User: How can a helical minibinder suit a site that mixes exposed hydrophobic side chains with acidic ones? The target is a DUF3846 domain-containing protein from Eubacteriales.

Target: MEKTIKVLMVEPMKEPYPSEVENTLEGLQSAVGGYIETVYLEDCAVLVCNEEGKLLGLPGNRSLGNDIITGTFFVAGSNDDGDFVSLTEDKIRQYSDRFQKPEAFTQEQVEDASAIFSLNFYE

Starting binder: NRIEELRMQYHFAKQQLKIVVQRLENEIAKKGADKALIRKYKARAIELHDEMKSLAAQVQALLRQ

The two are predicted to dock like this:
């Protein structure tokens, strides 16, 4: 198991950058500033963010589907055993391109966004 | 303490919202979906989401004190 892992760090209002995170629960939590939540990106990559970002009023960072991820998050690699591993150089480039442009969100946009529920009126 | 109580209520409402949204999605996918039931689930989902926003606002207000 790697002691530190290479990740793509994405802070609100900033361009993403490669960084290293200690590969322990404490290191991962420190990187996002609280309890972690993982969001599946693809077979070998996962997004790690603050589980309580909206509860705590963390700033909007990037949109992801119908949701807005709040606070600092990072992208890490994952393996078949569910371990976090270093991103490859190709994945760092891929996600740097994807998250390159910082987005600005109002507090209302952040509060209204949800990975669970989107206000769609079906009729 | 009060913040911890609100935090627990927030996470409980979040679990309830997940359940209601799954029921809503299941009903929408049915042939011959019951429109009244869909309206009921939508209304309940809105209530739960608004409750979560209210609980978050209360936590944030207490953290500023």
């Amino acid at each position: 198991m790697e002691k530190t892992i290479k990740v793509l760090m994405v802070e609100p209002m900033k361009e993403p950058y490669p960084s290293e995170v200690e590969n322990t629960l404490e290191g991962l939590q420190s990187a996002v500033g609280g309890y972690i939540e993982t969001v599946y990106l693809e077979d070998c990559a996962v997004l790690v963010c603050n589980e309580e970002g909206k509860l705590l009023g963390l700033p909007g960072n990037r949109s992801l589907g119908n949701d807005i991820i709040t606070g600092t998050f990072f992208v890490a690699g994952s393996n078949d055993d569910g371990d976090f591993v270093s991103l490859t150089e190709d994945k760092i480039r891929q996600y740097s391109d994807r998250f390159q442009k910082p987005e600005a969100f109002t507090q209302e946009q952040v509060e209204d966004a949800s990975a669970i529920f989107s206000l769609n009126f079906y009729e | 303490n009060r913040i911890e109580e609100l935090r627990m209520q927030y996470h409980f409402a979040k679990q309830q919202l997940k359940i209601v949204v799954q029921r809503l999605e299941n009903e929408i996918a049915k042939k011959g979906a019951d429109k009244a039931l869909i309206r009921k689930y939508k209304a309940r989902a809105i209530e739960l989401h608004d409750e979560m926003k209210s609980l978050a606002a209360q936590v944030q207000a207490l953290l500023r004190q």

Advisor: It has to cover the greasy surfaces while leaving charged groups access to water or a polar partner. All structures and outcomes here are computed, and none is measured in an experiment.

User: What do the binder edits I3F, A33P and Y41L do? None of the old residues steadily touches the target.

Advisor: Predicted binding is weaker, so the starting design remains the incumbent, the best so far. No reliable pose emerges to explain why.

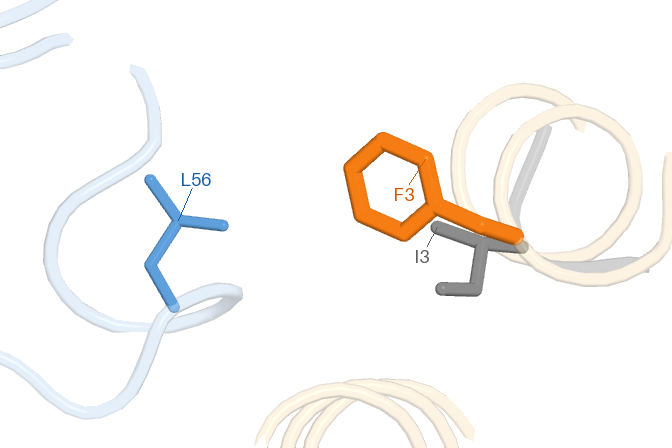
I3F beside target Leu56, with the old side chain gray, the new one orange and target residues blue. The close-ups each come from a single predicted structure, whose polar contacts are dashed; only those that persist from model to model count as bonds in the text.

User: What about R7K, L17Y and K42A? Arg7 forms a salt bridge with target Glu52, Leu17 meets target Ile116 and Phe117, and Lys42 hydrogen-bonds to target Tyr122's backbone.

Advisor: This candidate is expected to be a weaker binder. Its placement is uncertain, and any of the edits could be responsible.

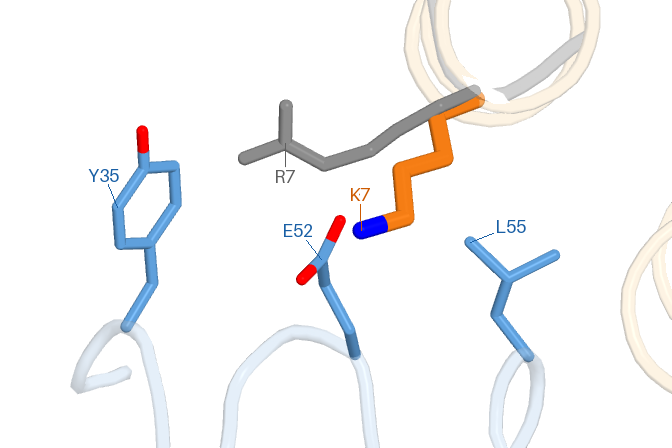
R7K with target Tyr35, Glu52 and Leu55.

User: And E25Q, K31S and H49D? Only His49 has steady contacts, with target Asp112, Ser114 and Phe117.

Advisor: Predicted binding is reduced. Without a dependable pose, the cause stays open.

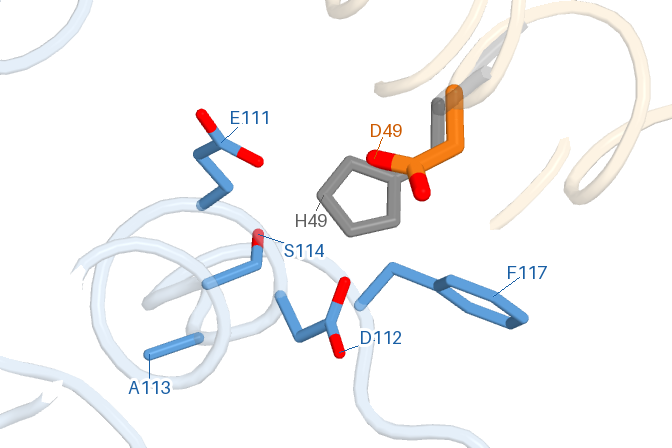
H49D overlaid on the earlier pose, with target Asp112, Ser114 and Phe117.

User: How do I3F and L24A fare? Both sit in the first helix, without steady target contacts.

Advisor: They bring a predicted gain, and this candidate becomes the incumbent. Phe3 grazes target Leu56, and Ala24 rests against target Tyr122. The smaller alanine may let that ring approach, though neither edit is tested alone.

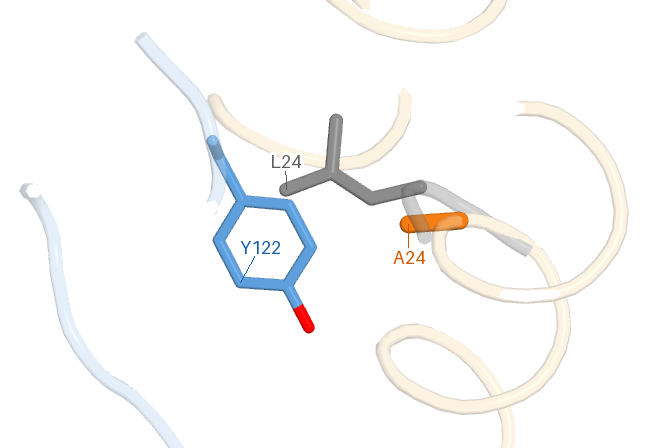
L24A with target Tyr122.

User: From there, what about V21F, A36V and H49D? Val21 touches target Ile116 and Phe117, His49 touches target Asp112 and Phe117, and Ala36 has no steady partner.

Advisor: The predicted loss is large. The pose shifts, with Phe21 against target Ala115, Ile116 and Leu119, Asp49 hydrogen-bonded to target Ser114, and Val36 unengaged. Binder Lys14 and Lys18 leave target Ile116, and binder Leu17 leaves target Phe117. These changes do not single out a cause.

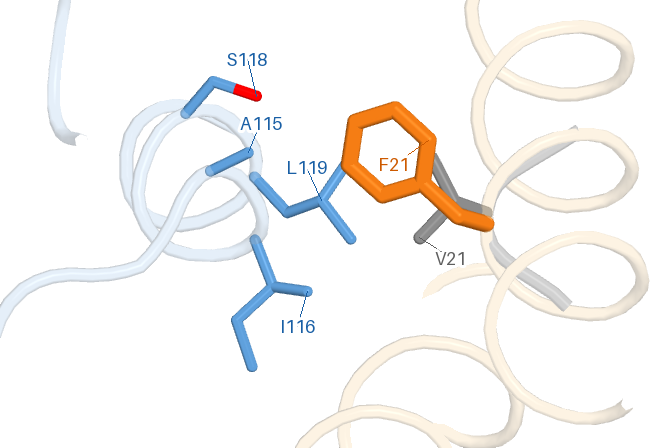
V21F with target Ala115, Ile116 and Leu119, the old binder overlaid on the new pose.

User: What of E25L, H49K and A56V? Glu25 brushes target Tyr122, His49 meets target Asp112 and Phe117, and Ala56 sits against target Leu55.

Advisor: Predicted binding is much weaker, with no trustworthy pose. Valine might crowd Leu55, but its effect cannot be separated from the others.

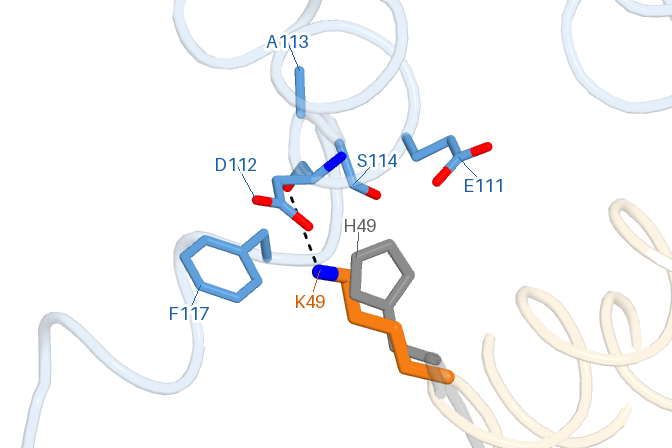
H49K with target Asp112, Ser114 and Phe117.

User: And Y10F with Q60E? Tyr10 lies against target Leu55, while Gln60 hydrogen-bonds to the backbone of target Lys54 and Leu55.

Advisor: This is expected to be a far weaker binder, and it cannot be placed reliably. Glutamate lacks glutamine's hydrogen-bond donor, which may matter, although Tyr10 also loses its hydroxyl.

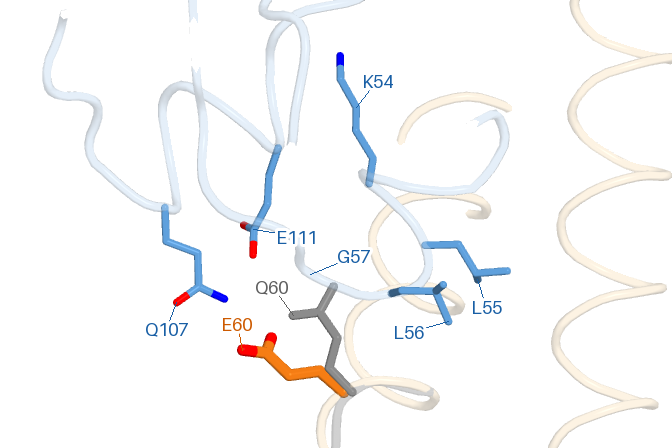
Q60E overlaid on the earlier pose, with target Lys54, Leu55, Leu56 and Gly57.

User: What does E51K do alone? Binder Glu51, in the second helix, has no steady target contact.

Advisor: It gives a predicted loss. Lysine finds no partner either, so contacts do not explain the result.

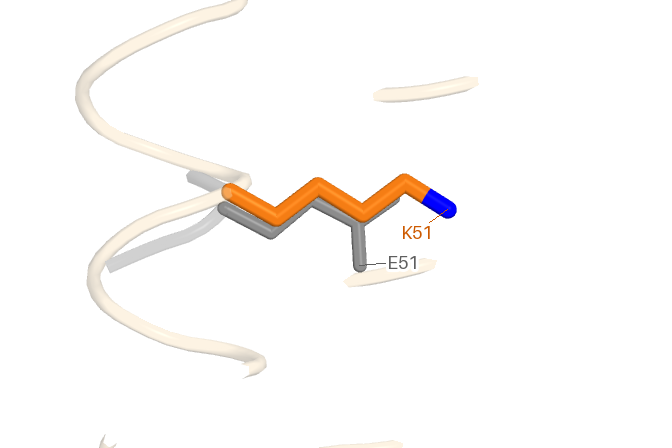
E51K, with no target residue close enough to draw.

User: How about F12G, V21F and H49D? Phe12 has no steady partner, Val21 meets target Ile116 and Phe117, and His49 meets target Asp112 and Phe117.

Advisor: Predicted binding is greatly improved, making this the incumbent. Phe21 spans target Ala115, Ile116 and Leu119, while Asp49 hydrogen-bonds to target Ser114 and touches Ile116. Binder Lys14 and Lys53 gain hydrogen bonds to the backbones of target Glu51 and Glu111, respectively, though some first-helix packing on Ile116 and Phe117 disappears.

The larger ring plausibly covers the hydrophobic patch better. Yet V21F and H49D fare badly alongside A36V, so context matters. Gly12 has no steady contact that would explain the difference.

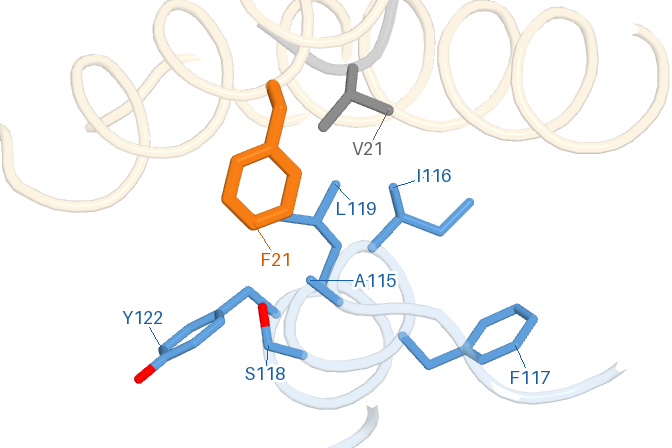
V21F with target Ala115, Ile116, Phe117 and Leu119.

User: What about R39K? Arg39, in the second helix, makes no lasting target contact.

Advisor: Predicted binding is essentially unchanged, and the incumbent stays. Binder Ala45 now touches target Ile116, but Lys39 keeps the same charge and remains unengaged, which may explain the tolerance.

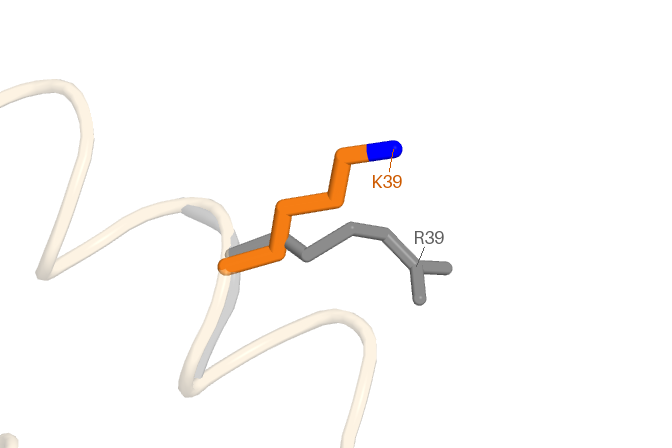
R39K, with no target residue within drawing range.

User: And K42M? Lys42 currently leans on target Leu119.

Advisor: Predicted binding is sharply reduced. The binder adopts a different pose, where Met42 has no steady contact. Methionine is also long and flexible, so lysine's charged tip may be what helps position this end of the helix.

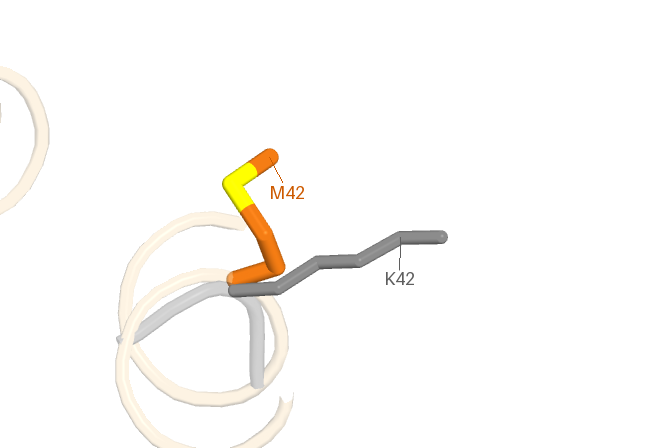
K42M, with the old binder overlaid on the new pose and no target residue near enough to draw.

User: What happens with D49N? Asp49 hydrogen-bonds to target Ser114 and touches Ile116.

Advisor: Predicted binding is stronger, and the edit is carried forward. Asn49 keeps the Ile116 contact without the Ser114 bond, and binder Ala45 also reaches Ile116. Binder Lys53 trades its backbone bond to target Glu111 for packing there and a salt bridge with target Asp112. Removing a negative charge near these acids probably eases repulsion.

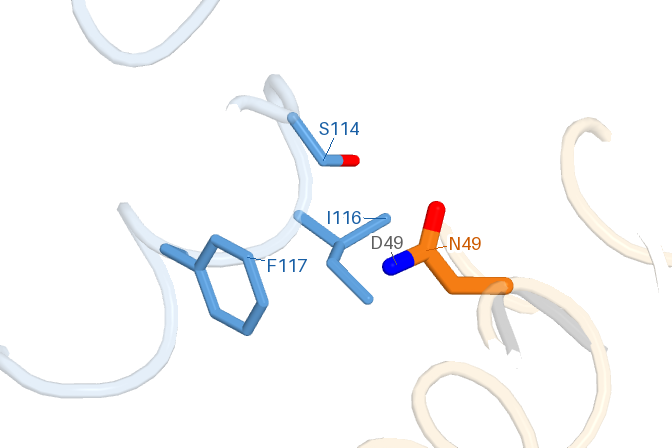
D49N with target Ser114, Ile116 and Phe117.

User: What about F3D, I28V and K35G? Ile28 touches target Tyr122, while Phe3 and Lys35 have no steady contacts in this incumbent.

Advisor: The result is a large predicted loss. Val28 still meets Tyr122, but binder Lys14, Phe21 and Ala24 lose their respective links to target Glu51, Ala115 and Leu119. Glycine might loosen the second helix, though no edit is isolated.

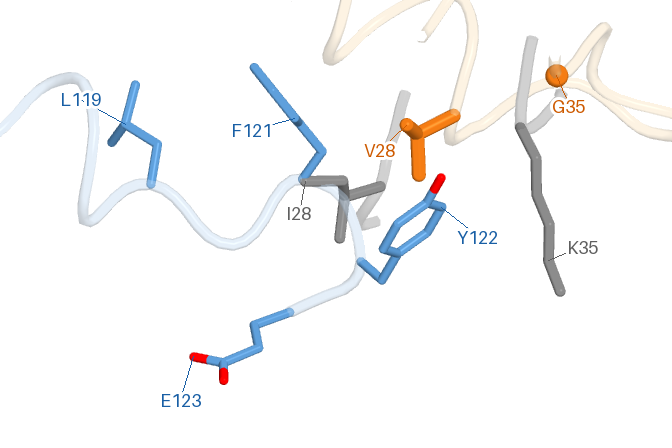
I28V and K35G with target Leu119, Phe121, Tyr122 and Glu123.

User: And F21M, N49K and E51L? Phe21 covers target Ala115, Ile116 and Leu119, Asn49 touches Ile116, and binder Glu51 has no steady partner.

Advisor: Predicted binding is about the same, so the incumbent holds. Met21 retains Ile116 and Leu119, Lys49 reaches target Asp112, Ser114, Ile116 and Phe117, and Leu51 stays unengaged. Methionine's hydrophobicity and lysine's charge may suit their surroundings, or opposing effects may cancel.

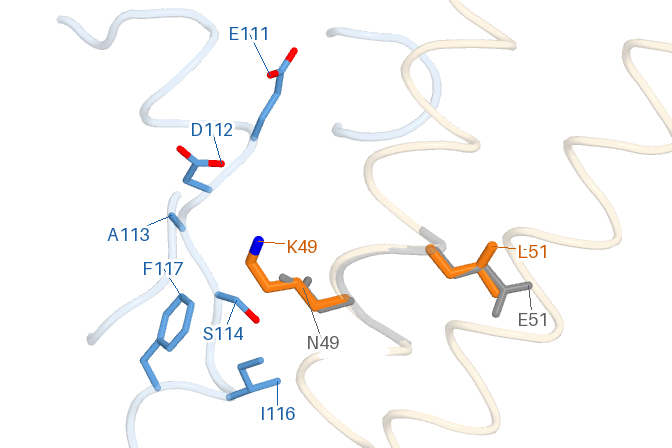
N49K and E51L with target Asp112, Ser114, Ile116 and Phe117.

User: How do R7F, I28V and Q60N fare? Arg7 pairs with target Glu52, Ile28 meets target Tyr122, and Gln60 bonds to the backbone of target Lys54 and Leu55.

Advisor: A much weaker binder is expected, with no settled pose. Phenylalanine cannot form the salt bridge, and the other edits shorten contacting side chains, so all could contribute.

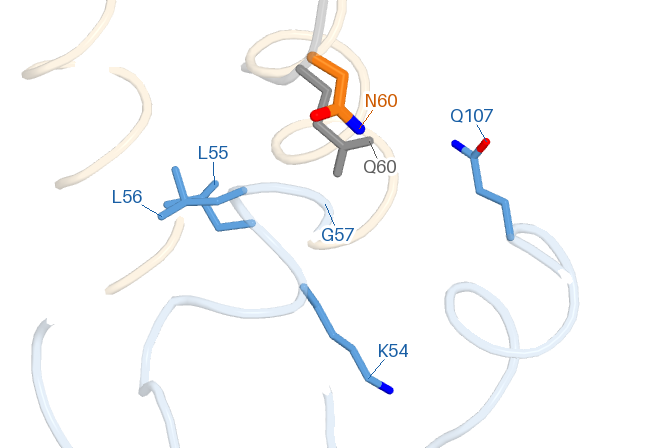
Q60N overlaid on the earlier pose, with target Lys54, Leu55, Leu56 and Gly57.

User: What about R7Q and Q60K, at that same salt bridge and those backbone bonds?

Advisor: Predicted binding is reduced. Gln7 hydrogen-bonds to target Glu52, Lys60 bonds to target Gln107 instead of the backbone, and binder Phe3 meets target Leu56. These contacts apparently fail to make up for the ones they replace.

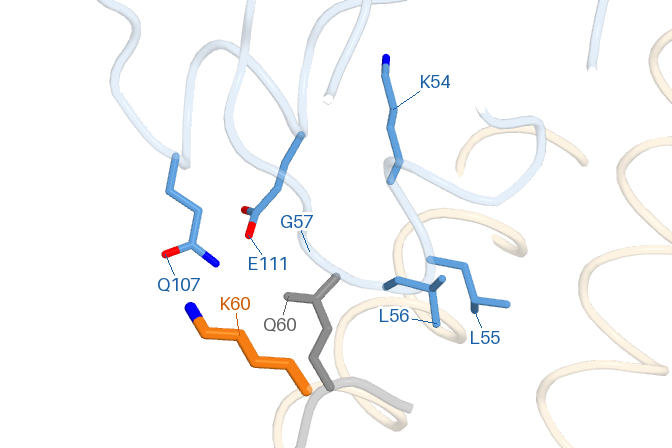
Q60K with target Lys54, Leu55 and Gln107.

User: And F21M, I28V and Q60M? The old residues meet the target's Ile116 patch, Tyr122, and the stretch from Lys54 to Gly57, respectively.

Advisor: Predicted binding is far weaker. Met21 keeps the patch, but Val28 only grazes target Phe121, Met60 retains just Gly57, and binder Lys42 loses target Asn120. The missing backbone bonds and Tyr122 packing are both plausible causes.

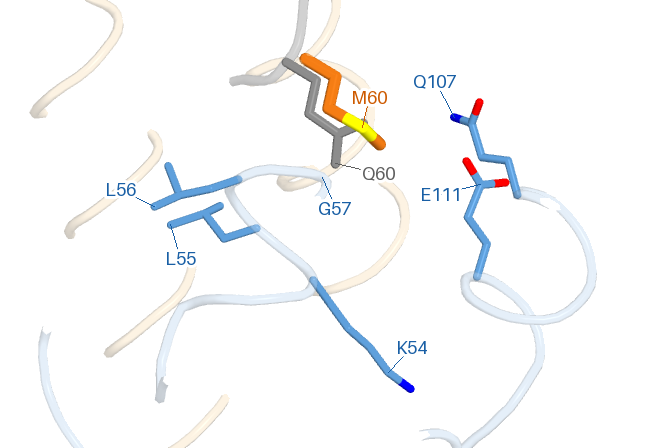
Q60M with target Lys54, Leu55, Leu56 and Gly57.

User: Which design comes out best, and what does this target want?

Advisor: The best carries I3F, F12G, V21F, L24A and H49N. It has a confidently modelled interface and is expected to be a far stronger binder than the start.

Final binder: NRFEELRMQYHGAKQQLKIVFQRAENEIAKKGADKALIRKYKARAIELNDEMKSLAAQVQALLRQ

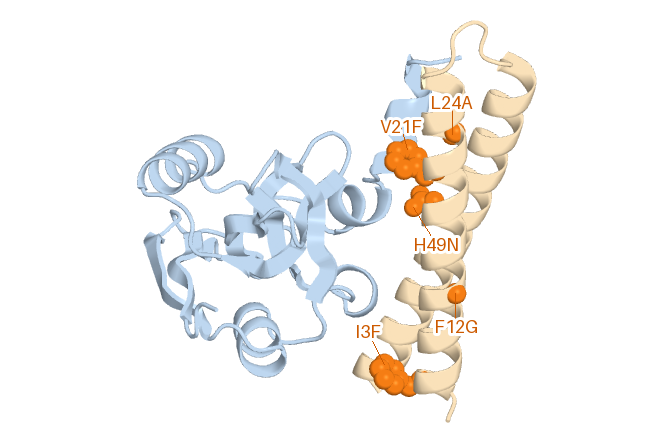
The final complex, with the target pale blue, the binder pale orange and side chains that differ from the start as orange spheres.

The predictions favor hydrophobic cover in two regions. Binder Leu17, Phe21, Ala24, Ile28 and Ala45 cover target Ala115, Ile116, Leu119 and Tyr122, with a large side chain at 21 and a small one at 24. Binder Tyr10, Ala56 and Val59 surround target Leu55.

Around these, they favor positive binder residues facing target acids: Arg7 with Glu52, Lys14 with Glu37, and Lys53 with Asp112. Binder His11 hydrogen-bonds to target Glu52, Lys42 to target Asn120, and Gln60 to the target backbone. At binder position 49, neutral asparagine is preferred to aspartate.

The clearest edits to avoid are K42M and E51K, each a predicted loss alone. Every candidate replacing Arg7, Ile28 or Gln60 also has weaker predicted binding, although those edits always come with others.